The target was a STAS domain-containing protein from Pseudonocardia. Its site comprised a largely nonpolar helical surface, bordered by charged side chains and by loops bearing two aromatic residues.

Target sequence: MSTHANDLDCSFRRYGDAMVLALSGPVDYATVRRVGAAVERAFTDPASGTVILDLSEVDFLGSAGIGILVEVAEAQRRDGVPTLRIVVDGTRPVIRPIQLTGLDTVLALYRSPEDALRDVERWRGSASASSGTST

Starting sequence of the 80-residue minibinder: PSEEERRKKKYSAILHVYDKKTNELLLSHFDQKVPLNKEPTDEQIREMYRPGVEGFLRALRLGRGMPNIYGELELIKVPQ

Co-folded model of the target and the binder:
Amino acid sequence: MSTHANDLDCSFRRYGDAMVLALSGPVDYATVRRVGAAVERAFTDPASGTVILDLSEVDFLGSAGIGILVEVAEAQRRDGVPTLRIVVDGTRPVIRPIQLTGLDTVLALYRSPEDALRDVERWRGSASASSGTST
Amino acid sequence: PSEEERRKKKYSAILHVYDKKTNELLLSHFDQKVPLNKEPTDEQIREMYRPGVEGFLRALRLGRGMPNIYGELELIKVPQ
């Protein structure tokens, strides 16, 4: 019986002014263009103030996916780019390339969408214009 | 295997990351096989992986503070 290792699903869910982009399946060279387009769409939606990228159902994260995450990390250092919050289950193998590259020290990682949404509410009450402060 | 599965040949690669000064192997990262519909050349495979390789190296520089590194891609072709 064959498996559909390249089956990627992208779904968008709105919670207030936060957009949750949930991915399931593999993020690899065959799927990365769709992931990139979905991330761009989430950031350019005029009704969204904050984007949460939910990787909890991702079963493989290749170097192409790391490329998207590093592009996000670099963009977050500039004014005017919304902070991307990333949900990843730290017990699954997909956390390994994030930890291996050290992106876990520069990206906003959360264990659940609820944690990420809670942090969005705290940020909305704070007048911080930059995400350069370590938390 | 189905005809569709046979047409979706997969290629995988291991990215080896080296110190530029010492040429010491620092780490290796295995990537997933990517289904392809035809027999690509090694150059075509390397071009397909190039953005991911560049991204992974940038991630190491940013997240691990490793500015003096280079990568070498070891290609692993799908057995026939």

Initially, the binder's second helix laid F56, A59, L60 and L62 against a patch that included target I66, V70, L100, T101, L103 and V106, while its second strand ran past target Y29, F60 and S63. All structures and binding effects were computed rather than measured, with a model scoring each interface. Each mutant was built from and compared with the best design so far, termed the incumbent.

The first mutant combined Q32H, at a strand residue resting on target F60, with Y49I, at a helix residue lacking a steady contact. It was about level by the score, and the starting design remained the incumbent. H32 only grazed F60, while I49 met target Y29, so a small loss and gain may have cancelled.

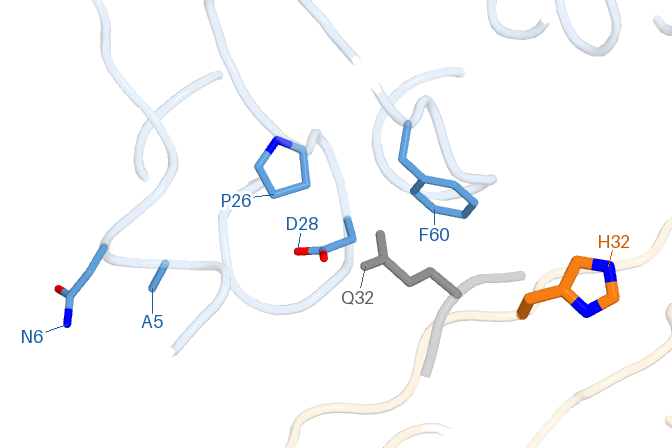
Q32H is shown near target D28 and F60, with the old side chain gray, the new one orange and target residues blue. Throughout, dashed lines are the polar contacts of just the one model drawn; the discussion ignores those that don't recur across predictions.

F56G and A59H altered the second helix, where F56 touched target S63, I66, L100 and T101, and A59 touched V70, T101 and L103. The pair was computed to be strongly unfavorable. The binder could not be placed reliably, leaving no contacts to interpret. Removing a large aromatic group or crowding a small nonpolar site could each have been responsible.

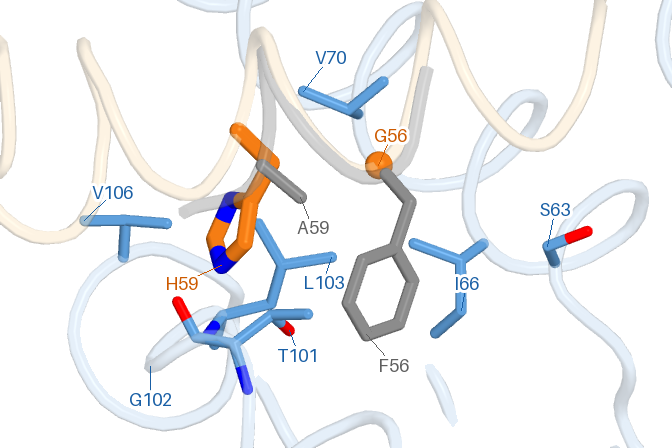
F56G and A59H are laid onto the earlier design's pose, near target I66, V70, T101 and L103.

E5K changed a first-helix residue with no steady target contact, and Q32R replaced the glutamine lying on target F60. Affinity was expected to stay much the same. K5 likewise made no lasting contact and R32 still lay on F60, suggesting that the added positive charge mattered little in this arrangement.

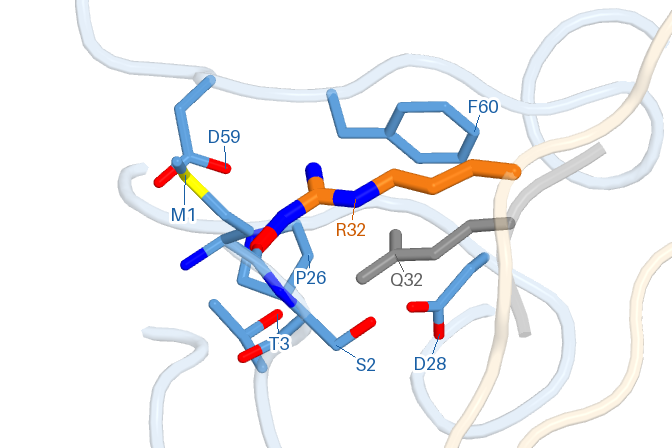
Q32R is shown with target D28, D59 and F60.

G52A and R58F both fell in the second helix. G52 had brushed target S63 and A64, while R58 lay against V70 and formed a salt bridge with E74. This mutant was inferior by the score. A52 sat more fully on S63 and A64, and F58 kept V70 but could not pair with E74. The lost salt bridge was a plausible cause, although the added methyl group may also have contributed.

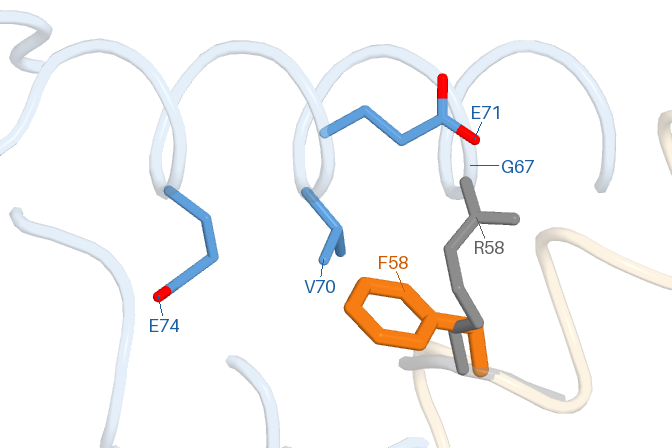
R58F is shown with target V70, E71 and E74.

P35V replaced a strand proline touching target N6, and L62F a helix leucine touching V70 and V106. Together they were expected to enhance affinity, and the mutant became the incumbent. F62 retained both partners and extended to target A73, E74 and R77. V35 had no steady contact, but binder Q32 gained a hydrogen bond to the backbone of target Y29 as binder V34 left that residue. The ring's broader coverage probably helped, though neither change was tested alone.

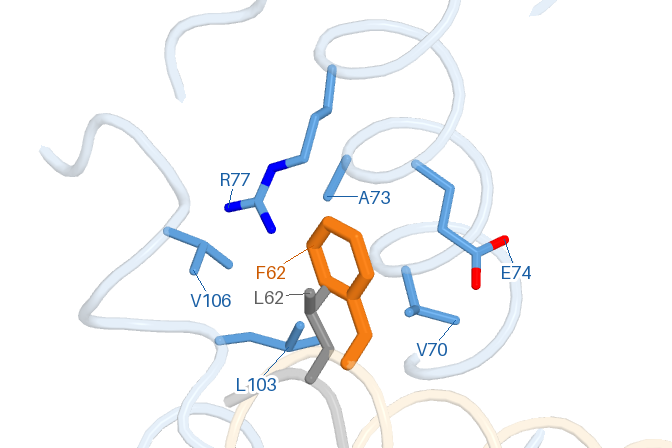
L62F is shown among target V70, A73, E74, R77 and V106.

Q32E and Y49L came next. In the new incumbent, Q32 touched target D28, Y29 and F60, and Y49 also lay against Y29, with a backbone hydrogen bond. The combination was computed to be favorable and was carried forward. E32 stayed on D28 and Y29, and L49 on Y29, while binder H29, F30 and V34 gained contacts with target L100, F60 and Y29, respectively. The benefit may have come from better seating of the whole strand.

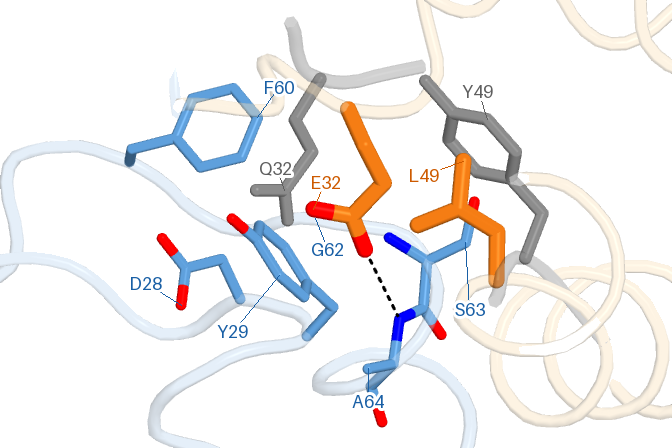
Q32E and Y49L are shown with target D28, Y29, F60 and S63.

F30M replaced the strand residue now resting on target F60, and G63F a second-helix glycine that lightly touched T101, G102 and T105. By the score, the mutant was far inferior. F63 reached target A73, G102, L103 and V106, but M30 lost F60, binder V35 and L49 lost contacts with Y29, and binder A59 left V70. The new ring may have levered the binder out of position, with the methionine loosening the strand.

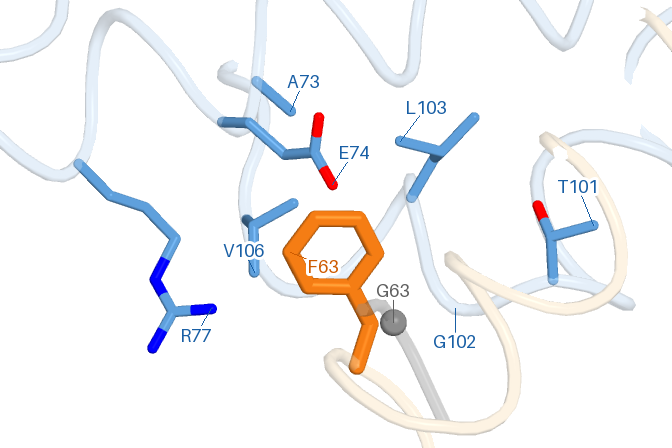
G63F is shown with target A73, G102, L103 and V106.

A59L enlarged the alanine facing target V70, T101 and L103, while G63K added a long, charged side chain beside T101 and G102. A large reduction in affinity was expected. The model found no dependable binding arrangement, so contacts offered no explanation. Together with the earlier changes at these positions, the result suggested that one or both had little spare room.

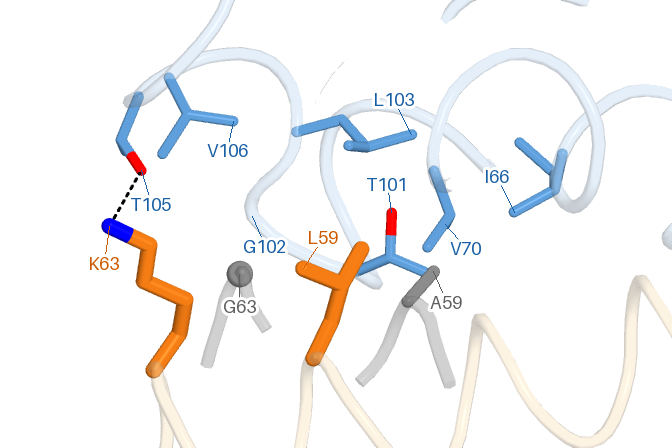
A59L and G63K are shown near target V70, T101, G102 and L103.

G63T changed the same glycine, alongside R64T, at an arginine that lay on target T101 and G102 and hydrogen-bonded to the backbone of Q99, L100 and T101. The outcome was computed to be unfavorable. T63 gained packing and a hydrogen bond to the T101 backbone, but T64 disengaged and several strand contacts disappeared. Threonine was probably too short to replace arginine, which is well suited to donating hydrogen bonds to backbone carbonyls.

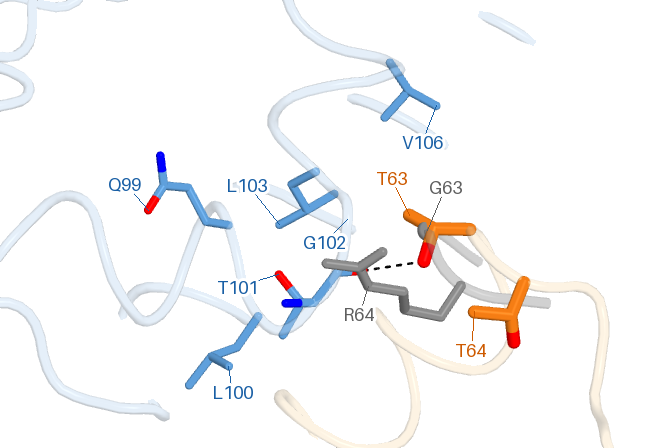
G63T and R64T are shown with target Q99, L100, T101 and G102.

D31L replaced a strand aspartate hydrogen-bonded to the side chain and backbone of target S63, and L60Y a helix leucine resting on T101. This mutant was expected to reduce affinity. L31 touched S63 without those bonds, Y60 only skimmed L100 and T101, and binder F56 and L49 lost target I66 and Y29. Binder G52 gained a backbone hydrogen bond to S63, but either larger side chain may have disturbed the overall fit.

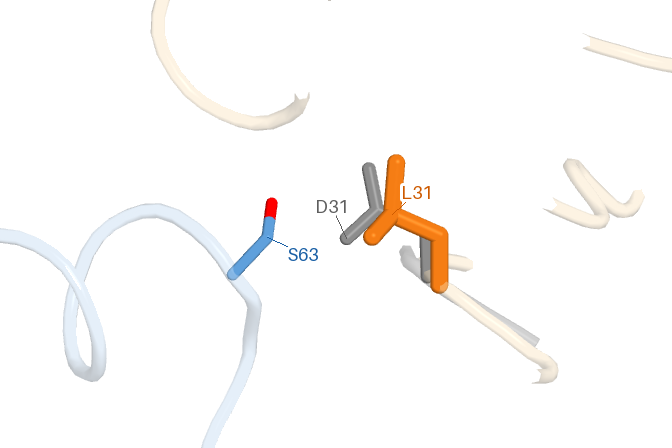
D31L is shown beside target S63.

F30L and D31V changed adjacent strand residues, the first lying on target F60 and the second hydrogen-bonded to S63. The mutant was superior by the score and became the incumbent. Although L30 scarcely reached F60, V31 rested on S63 and formed a backbone-to-backbone hydrogen bond with it. Binder E32 also bonded to S63, binder K8 bonded to target T3, and binder H29 met target P97. Valine's preference for extended conformations may have aligned the strand, though F30L could have shared the credit.

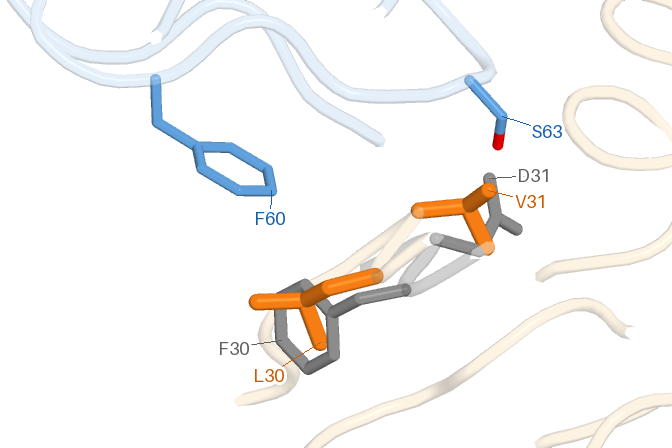
F30L and D31V are shown with target F60 and S63.

E32R was paired with L60M, at the leucine on target T101. By now E32 touched target D28 and Y29 and hydrogen-bonded to the S63 side chain and the backbone of Y29, S63 and A64. The changes were computed to be highly unfavorable. M60 kept T101, but R32 merely grazed F60, and binder V31 lost its backbone bond. Arginine had been tolerated here earlier, so the likely cost was dismantling a network that had formed since.

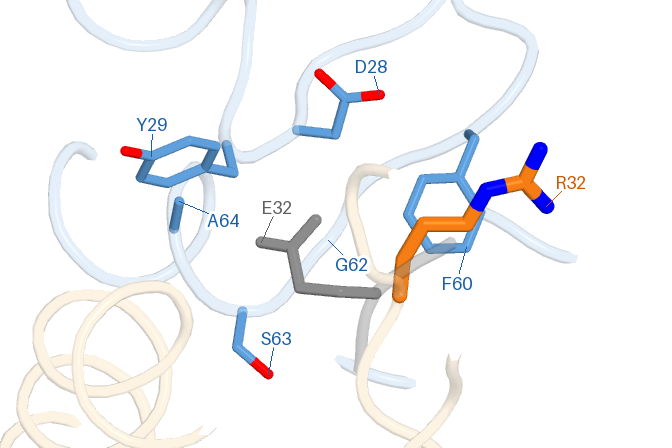
E32R is shown with target D28, Y29, F60, S63 and A64.

E32D shortened that hydrogen-bonded glutamate, while K33I replaced its strand neighbor, which lay on target F60. Affinity was expected to fall sharply. D32 moved onto F60 without the hydrogen bonds, I33 moved onto target Y29, and the contacts with target T3 and P97 were lost. Negative charge alone appeared insufficient without glutamate's reach, although K33I may also have shifted the strand.

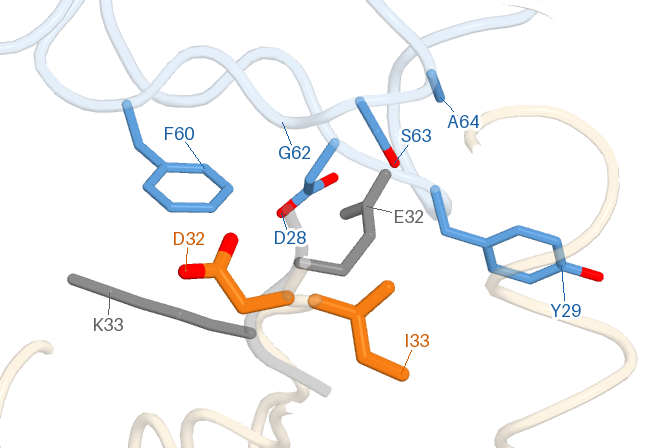
E32D and K33I are shown with target Y29, F60 and S63.

V35A trimmed a strand valine that now touched target H4 and made a backbone hydrogen bond to Y29, and G52I replaced the helix glycine whose backbone bonded to S63. The mutant was markedly inferior by the score. A35 kept its bond but lost H4, I52 pressed against Y29, S63 and A64, and the T3 and P97 contacts again vanished. As with G52A, a side chain here may have hindered the helix's close approach.

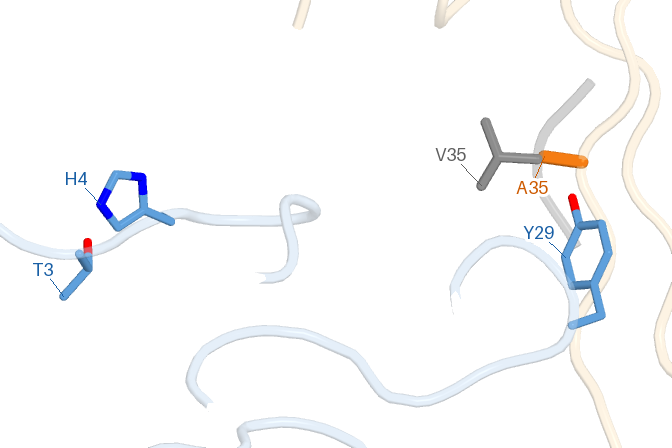
V35A is shown with target T3, H4 and Y29.

L30R changed the strand leucine that brushed target F60, and R64K the arginine that lay on T101 and G102 and bonded to the backbone of L100 and T101. The pair was computed to be unfavorable. R30 remained marginal, while K64 kept the packing and the T101 bond but touched L100 without bonding to it. Lysine may have lacked the guanidinium geometry needed there, though a cost from R30 could not be excluded.

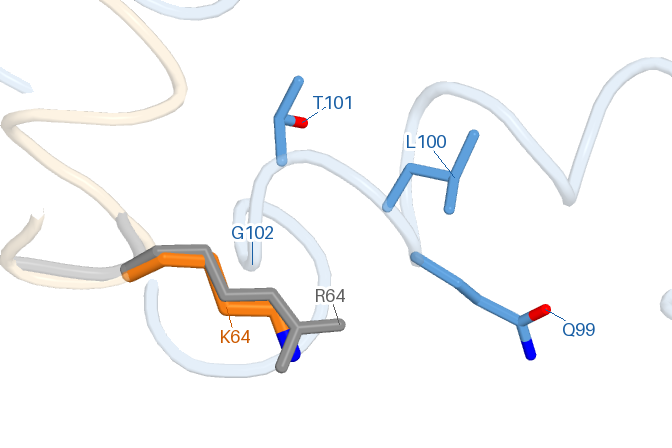
R64K is shown with target Q99, L100, T101 and G102.

K8R altered the loop lysine hydrogen-bonded to target T3, and F62E the helix residue spanning V70, A73, E74, R77 and V106. These changes were expected to reduce affinity greatly. R8 only grazed target H4. E62 formed a salt bridge with R77 but sat near the like-charged E74 and gave up the nonpolar contacts, while binder G52, A59 and R64 also lost interactions. The salt bridge probably could not offset the repulsion and lost packing.

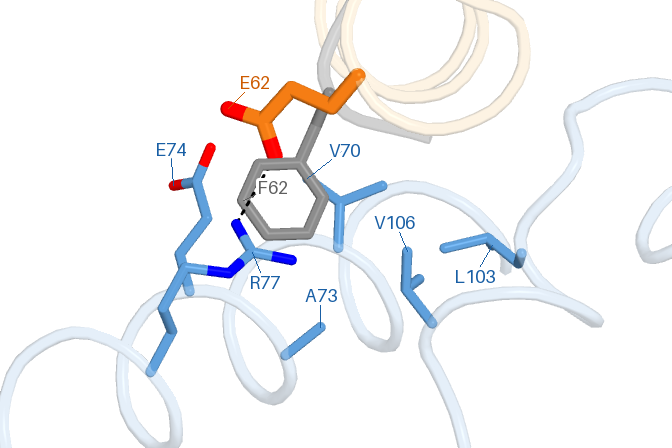
F62E is shown among target V70, A73, E74, R77 and V106.

The best design overall carried F30L, D31V, Q32E, P35V, Y49L and L62F. It was far superior to the start by the score, and its interface was predicted with confidence.

Final sequence: PSEEERRKKKYSAILHVYDKKTNELLLSHLVEKVVLNKEPTDEQIREMLRPGVEGFLRALRFGRGMPNIYGELELIKVPQ

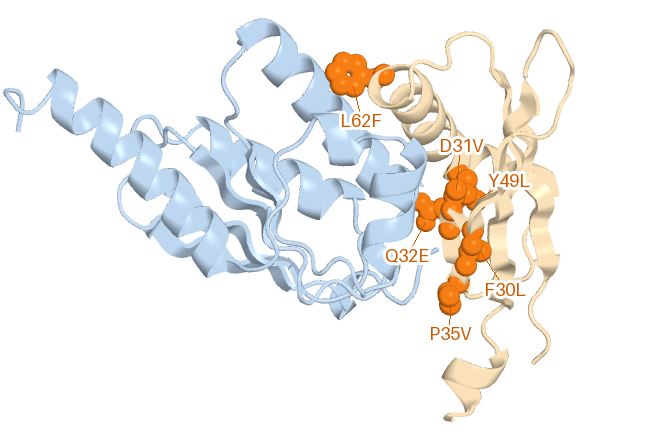
The whole final complex is shown with the target pale blue, the binder pale orange and side chains that differ from the start as orange spheres.

Because changes came in pairs, preferences at single positions remained inferences. On the binder's helix, the predictions favored a nonpolar face over target I66, V70, T101, L103 and V106, with aromatic rings at 56 and 62, a small alanine at 59 and leucine at 60. Arginines flanked this face, R58 pairing with target E74 and R64 bonding to the backbone around target L100. On the strand, they favored V31 against target S63 and a glutamate at 32, long enough to hydrogen-bond to Y29, S63 and A64, with aliphatic binder residues at 34, 35 and 49 around target Y29. They disfavored mutants that added side chains at binder G52 or G63, enlarged A59, removed the rings at 56 or 62, replaced either arginine, or shortened or reversed the charge of E32 once its hydrogen bonds were established.